Biochemist: A lone tryptophan stands out in this helical site on the type II nicking enzyme V.HpaIIP.

The target sequence, possibly one domain of the enzyme, is: MDKLTPEQRKKCMKASSKNKGTKPELLLAKYLWALGLRYRKNDRSIFGTPDLSFKRYKIAIFIDGEFWHGKDWDIRKYDIKSNKDFWISKIEHNMNRDKKVNDYLISNGWVIFRFWGKDVLKNPEKFSLEIQKAIYERCVR

The starting minibinder, of 67 residues, is: MKKSSELTRIRLRLKRRALEIVRAGPDSDPSDAQQYRYLVSLFGSPEAAERFARRQIRRLEAAIARA

Computed backbone of the complex, before any changes:
């Protein structure tokens, strides 16, 4: 009987900590702060509750865990060994919700960034600079 | 450990990344190519953008050394 690795389970549960965010979310937030960009965290007034947002510029940022949001799903779906039906249903539900959130926000003029948490940890400066450019572009309109 | 020191180190990493983008030129990957054009537009030339980034890097390195 195969289960989520302890590391996968721990990563999935980290958002419940008192620090109000996963490690990659907190790291990216520090970089945005260093650039002088004043984000909101977990703003429930925005459909889908982006991890970070700039409501004035309609920029929504989601920092996704690879397991919960189905990275490489065509491959990883067949690697699940224990409780397969339960986990496939759960992950595909999340992926469908992600699509609905993206579609809704895009149709309402939002720019959406969806980053994998591992990618953010690896190169936070790259993603923060991408966000800065997007703000600049919407600022000059 | 000071929070101001951590912020200074993050600003240094960001300026070093900006310098890398300017030095790599306009034919880098799509996100870097757009960032290159933004930086060149802001400073008027690649040379001016590089000169500004190098100056800021020196300032930030000096601030870290004094801390």
């Amino acid at each position: 009987m195969d289960k989520l690795t302890p590391e996968q389970r721990k990563k999935c549960m980290k958002a419940s900590s008192k620090n109000k965010g996963t490690k990659p979310e907190l790291l990216l937030a520090k970089y945005l702060w260093a650039l002088g960009l004043r984000y909101r965290k977990n703003d429930r007034s925005i459909f889908g509750t982006p991890d970070l947002s700039f409501k004035r510029y309609k920029i929504a940022i989601f920092i996704d865990g690879e397991f919960w949001h189905g990275k490489d799903w065509d491959i990883r779906k067949y690697d699940i060994k224990s409780n397969k039906d339960f986990w496939i249903s759960k992950i595909e539900h999340n992926m469908n919700r992600d699509k609905k959130v993206n579609d809704y926000l895009i149709s309402n003029g939002w720019v959406i960034f969806r980053f994998w948490g591992k990618d953010v940890l690896k190169n936070p400066e790259k993603f923060s600079l991408e966000i800065q450019k997007a703000i600049y572009e919407r600022c000059v309109r | 450990m000071k929070k101001s020191s951590e912020l200074t180190r993050i600003r240094l990493r960001l300026k070093r990344r900006a310098l890398e983008i300017v030095r790599a030129g306009p034919d880098s990957d799509p996100s870097d190519a757009q960032q290159y054009r933004y930086l060149v537009s802001l400073f008027g030339s690649p040379e001016a953008a590089e000169r500004f980034a190098r100056r800021q890097i020196r300032r930030l390195e000096a601030a870290i050394a004094r801390a």

How do they meet?

Structural biologist: Every structure here is modelled, and every effect on binding is computed from those modelled interfaces, not measured. The binder's first helix runs across the target's Trp33, Tyr31, Ala34, Glu125 and Leu129. Its second helix also meets Leu129, along with Glu130, Lys133 and Tyr136. Each round mutates the reference, meaning the best design so far.

Biochemist: The first mutation is Gln35Ser. This second-helix glutamine lies against the target's Leu129 and Lys133. What happens?

Structural biologist: Predicted affinity is lower, so the starting design remains the reference. The variant cannot be placed reliably on the target. Serine is probably too short to cover the surface that glutamine reaches.

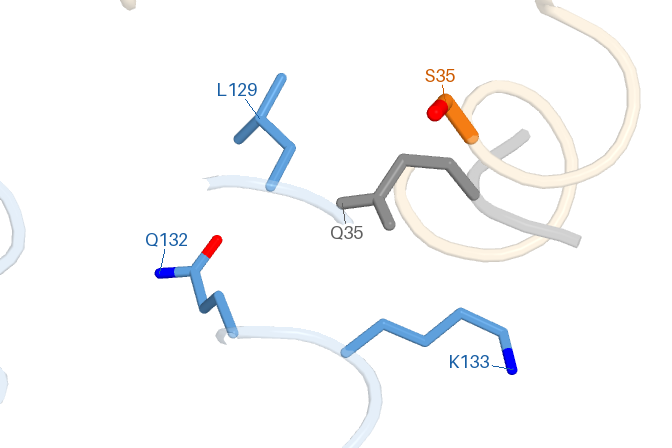
Gln35Ser near Leu129, Gln132 and Lys133, with the old side chain gray, the new one orange and target residues blue. Here and below, any dashes link polar atoms that lie close in one sampled model; the description keeps to bonds found in a majority of the models.

Biochemist: What about Arg13His, in the first helix? The arginine hydrogen-bonds to target Tyr31 and forms a salt bridge with Glu125.

Structural biologist: It is predicted to diminish binding, and Arg13 stays. The new contacts are uncertain, but histidine, shorter and mostly uncharged, would presumably struggle to serve both partners.

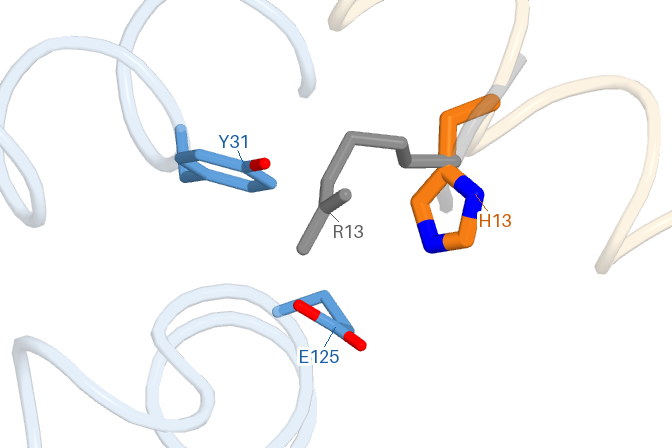
Arg13His beside the target's Tyr31 and Glu125.

Biochemist: Ser31, on the binder's second helix, hydrogen-bonds to target Glu130. How does Ser31Ala fare?

Structural biologist: That variant is less likely to bind, by the model, so the serine is kept. No dependable bound structure emerges. Alanine lacks only the hydroxyl, which suggests that the bond to the carboxylate matters.

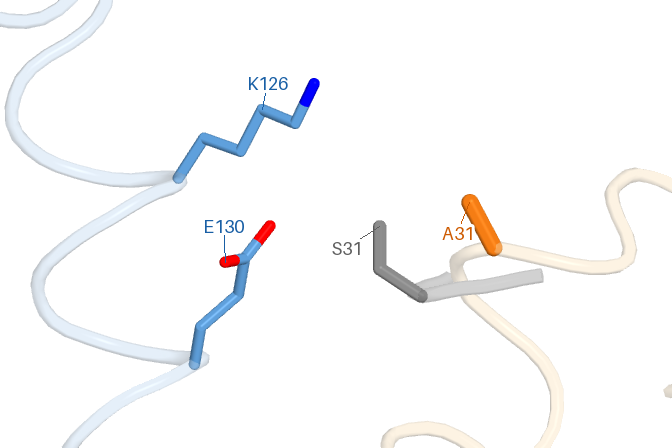
Ser31Ala with the target's Lys126 and Glu130.

Biochemist: Further along that helix, Tyr38 rests on target Tyr136. What does Tyr38Phe do?

Structural biologist: It is predicted to boost binding greatly, and this becomes the reference. Phe38 keeps the Tyr136 contact and adds target Lys133, while binder Arg11 now presses against target Ala34. Without a hydroxyl that needs water or a bonding partner, the ring may sit more comfortably along lysine's hydrocarbon stem.

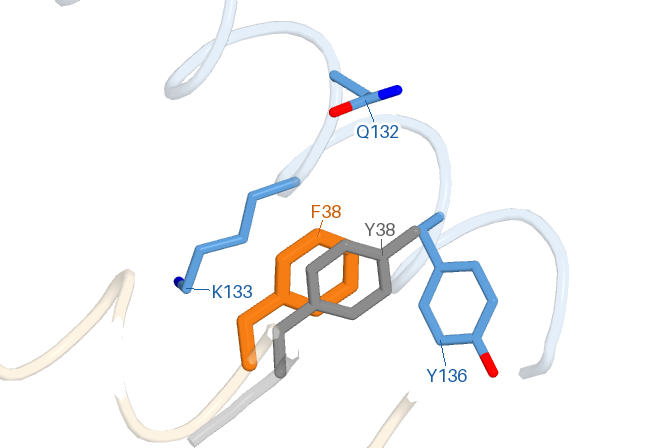
Tyr38Phe among the target's Gln132, Lys133 and Tyr136.

Biochemist: Next comes Ile10Lys, in the first helix, where the isoleucine nestles against target Tyr31 and Ala34.

Structural biologist: Predicted affinity is much lower, and the reference keeps Ile10. There is no trustworthy pose to inspect, but a ring and a methyl group probably make poor surroundings for a long, charged side chain.

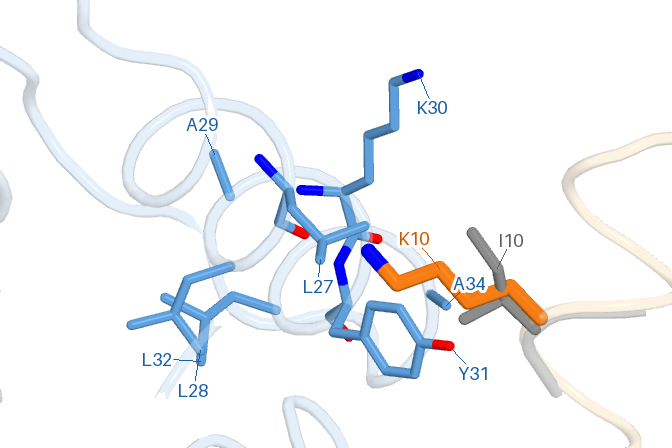
Ile10Lys overlaid on the reference pose, near target Lys30, Tyr31 and Ala34.

Biochemist: And Ile10Phe, at that same contact with target Tyr31 and Ala34?

Structural biologist: By the model, it is far less likely to bind, so it is set aside. Its placement is also unresolved. Being hydrophobic seems insufficient here: a broad, flat ring may not fit where compact isoleucine does.

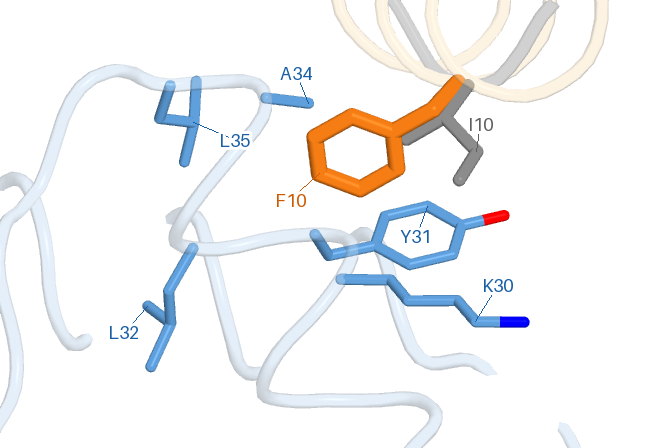
Ile10Phe superimposed on the reference pose, with target Tyr31, Ala34 and Leu35.

Biochemist: On the second helix, Gln34 only grazes target Lys133. What comes of Gln34Ser?

Structural biologist: Predicted affinity is higher, and Ser34 joins Phe38 in the reference. The serine hydrogen-bonds to Lys133. A short side chain plausibly offers its oxygen to the lysine's amino group with less flexibility to give up than glutamine has.

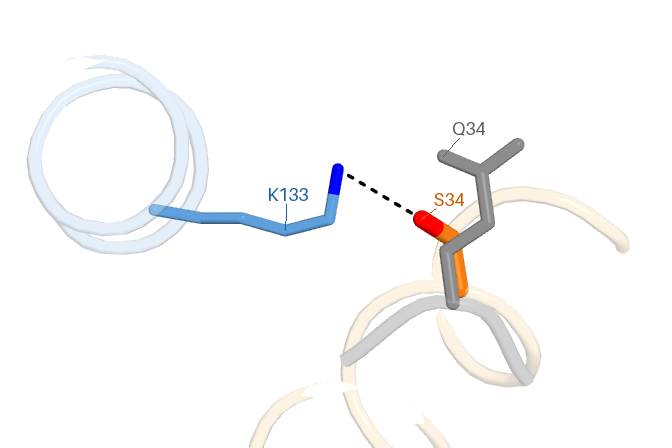
Gln34Ser next to the target's Lys133.

Biochemist: Ala18, in the first helix, has no consistent contact with the target. How about Ala18Gln?

Structural biologist: This design is more likely to bind, by the model, and the mutation is carried forward too. Gln18 reaches target Leu129. Its extra length probably lets it cover nonpolar surface that alanine leaves open.

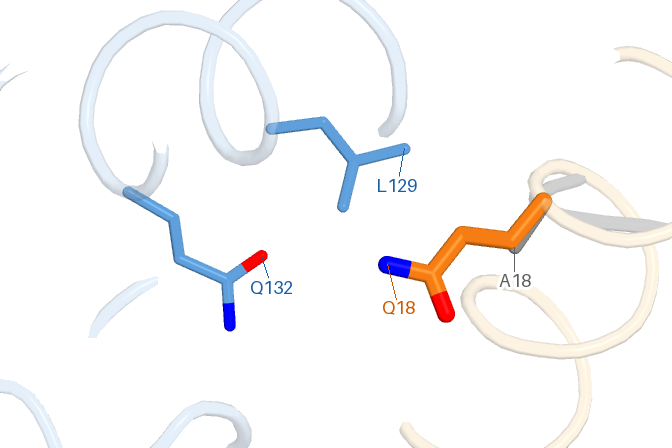
Ala18Gln alongside the target's Leu129 and Gln132.

Biochemist: This round has Ile10Trp, again replacing the isoleucine that meets target Tyr31 and Ala34. What is the result?

Structural biologist: It is predicted to diminish binding sharply, leaving the reference as it is. The model finds no convincing arrangement for the pair. As with phenylalanine, I suspect bulk, since an indole could hold the helix away from the target.

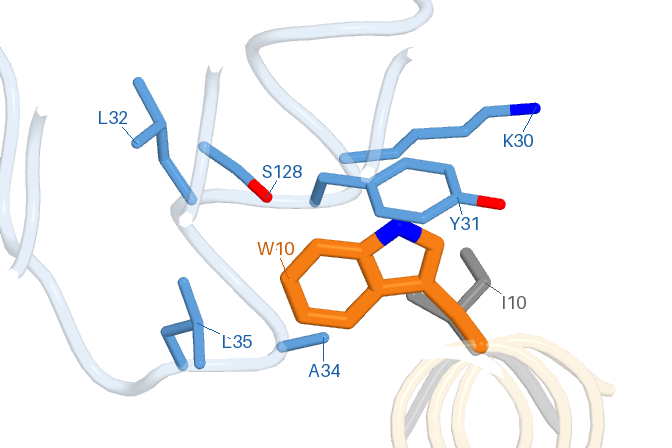
Ile10Trp laid onto the reference pose, near target Tyr31, Ala34, Leu35 and Ser128.

Biochemist: The binder's Gln18 now leans on target Leu129. What does Gln18Ile change?

Structural biologist: Predicted affinity is essentially unchanged, so Gln18 remains. Isoleucine touches the same leucine. That suggests reaching Leu129 matters more than having an amide at this position.

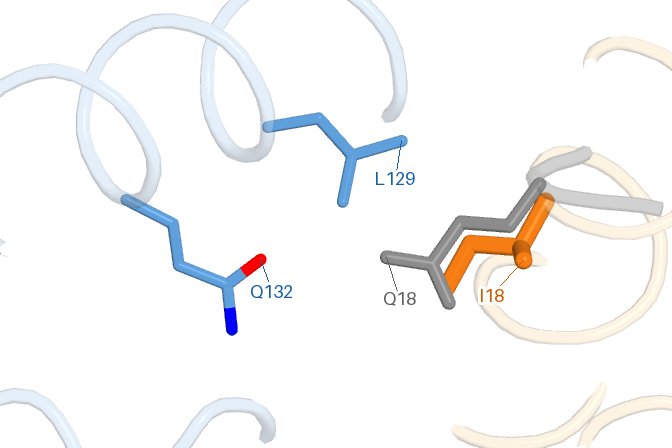
Gln18Ile with the target's Leu129 and Gln132.

Biochemist: What of Ile10Glu, where the binder faces target Tyr31 and Ala34?

Structural biologist: The model makes it much less likely to bind, and Ile10 is retained. No reliable contacts can be read. With both charges and both aromatic replacements disfavored, the simplest inference is that this spot suits a compact, nonpolar side chain.

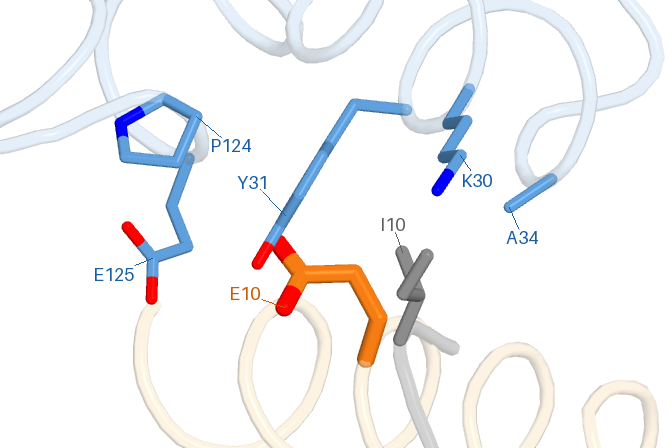
Ile10Glu overlaid on the reference pose, with target Lys30, Tyr31, Ala34 and Glu125.

Biochemist: One helical turn along, Leu14 sits among the target's Tyr31, Leu35, Glu125 and Leu129. How does Leu14Trp do?

Structural biologist: Predicted affinity is far lower, so leucine stays. The variant's position on the target is uncertain. Leu14 fills a spot where two stretches of the target come together, and tryptophan is likely the wrong size and shape for it.

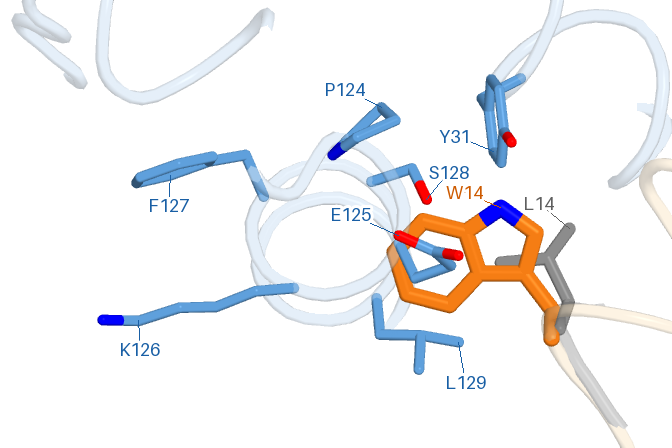
Leu14Trp placed on the reference pose, near target Tyr31, Glu125, Ser128 and Leu129.

Biochemist: Back on the second helix, Phe38 contacts target Lys133 and Tyr136. What follows from Phe38Ile?

Structural biologist: The mutation is predicted to diminish binding greatly and is not kept. It yields no well-defined complex. Isoleucine is hydrophobic but shorter and branched near the backbone, so it probably cannot span those target residues as a flat ring does.

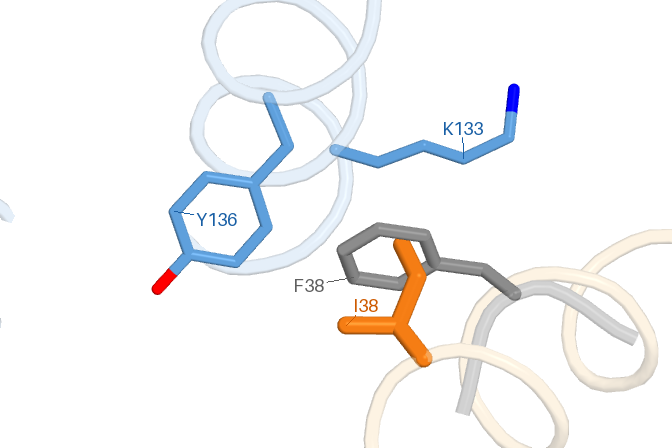
Phe38Ile beside the target's Lys133 and Tyr136.

Biochemist: In the current reference, Gln35 touches target Leu129 and hydrogen-bonds to its backbone. And Gln35Phe?

Structural biologist: It is less likely to bind, by the model, so Gln35 holds its place. The ring lies against target Leu129 and Lys133, and binder Ile10 picks up target Lys30, but the backbone hydrogen bond is gone. Taken with the serine result, this suggests that glutamine supplies both reach and a polar tip.

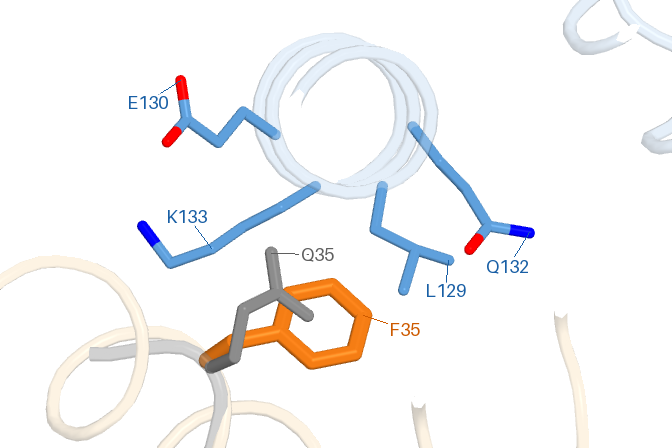
Gln35Phe among the target's Leu129, Glu130, Gln132 and Lys133.

Biochemist: Then there is Leu14Phe, at the leucine surrounded by target Tyr31, Leu35, Glu125 and Leu129.

Structural biologist: Predicted affinity is much lower, and the reference stands. Phe14 keeps all those neighbors and adds target Ser128. Binder Ile10 gains target Lys30, while binder Arg13 loses its packing against Glu125. These contacts do not readily explain so large a drop, though a rigid ring may fit less well than leucine.

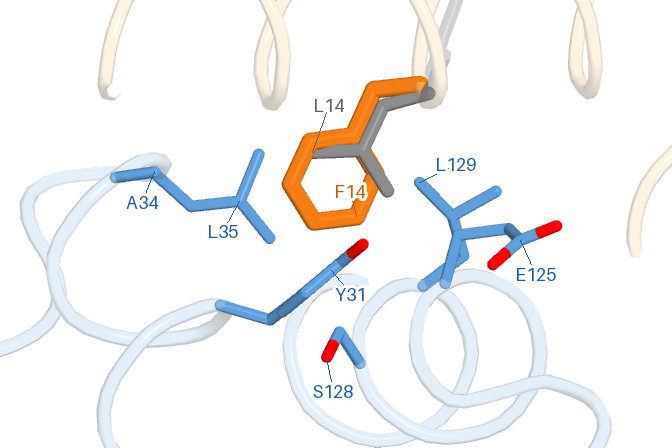
Leu14Phe with the target's Tyr31, Leu35, Glu125, Ser128 and Leu129.

Biochemist: Early in the first helix, Leu7 lies on the target's Trp33 and Ala34. What does Leu7Tyr give?

Structural biologist: By the model, it is about as likely to bind as the reference, which keeps Leu7. Tyrosine preserves both contacts and also reaches target Lys30. There seems to be room for a ring here, without any evident benefit.

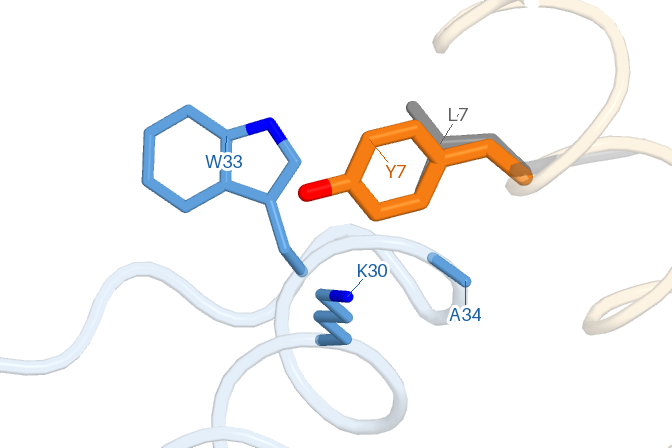
Leu7Tyr near the target's Lys30, Trp33 and Ala34.

Biochemist: Arg17, on the same helix, stretches along target Glu125 and Leu129. What happens with Arg17Gly?

Structural biologist: It is predicted to diminish binding severely, so arginine stays. The model gives no credible bound arrangement. Glycine removes the side chain that covers those residues and also tends to destabilize helices, and either effect could contribute.

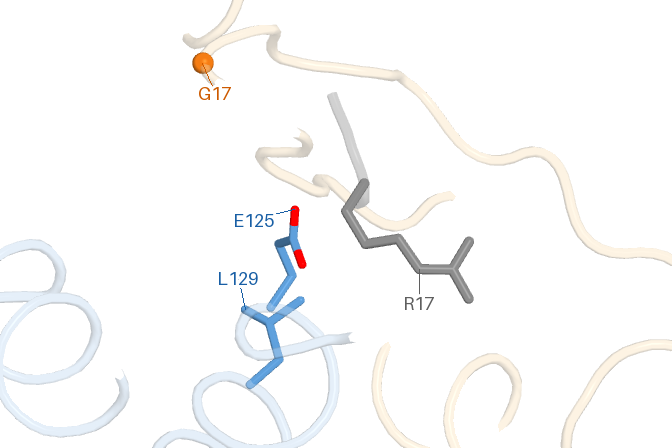
Arg17Gly superimposed on the reference pose, with target Glu125 and Leu129.

Biochemist: Which design comes out best overall?

Structural biologist: The one carrying Ala18Gln + Gln34Ser + Tyr38Phe. Its predicted affinity is far higher than that of the starting design, and its interface is modelled with confidence.

Its sequence is: MKKSSELTRIRLRLKRRQLEIVRAGPDSDPSDASQYRFLVSLFGSPEAAERFARRQIRRLEAAIARA

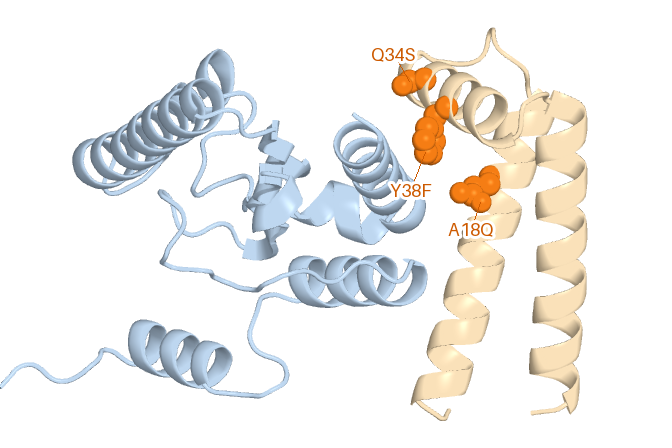
The whole final complex, with the target pale blue, the binder pale orange and the side chains that differ from the start as orange spheres.

Biochemist: So what does this target want from a binder?

Structural biologist: On the binder's first helix, the predictions favor compact aliphatic side chains, Ile10 and Leu14, against the patch around target Tyr31. Beside them they favor the long arginines at 13 and 17, both reaching target Glu125. Position 18 benefits from enough length to touch target Leu129, whether glutamine or isoleucine, and position 7 accepts leucine or tyrosine against target Trp33.

On the second helix, they favor hydrogen bonds from Ser31, Ser34 and Gln35 to the target's Glu130, Lys133 and Leu129 backbone, respectively, with the plain ring of Phe38 against target Lys133 and Tyr136.

They argue against charge at binder position 10, aromatic rings at 10, 14 or 35, and tyrosine or isoleucine at 38. They also disfavor removing the Ser31 hydroxyl or shortening Arg13, Arg17 or Gln35. Matching shape and polarity appears to matter more than simply touching more of the target.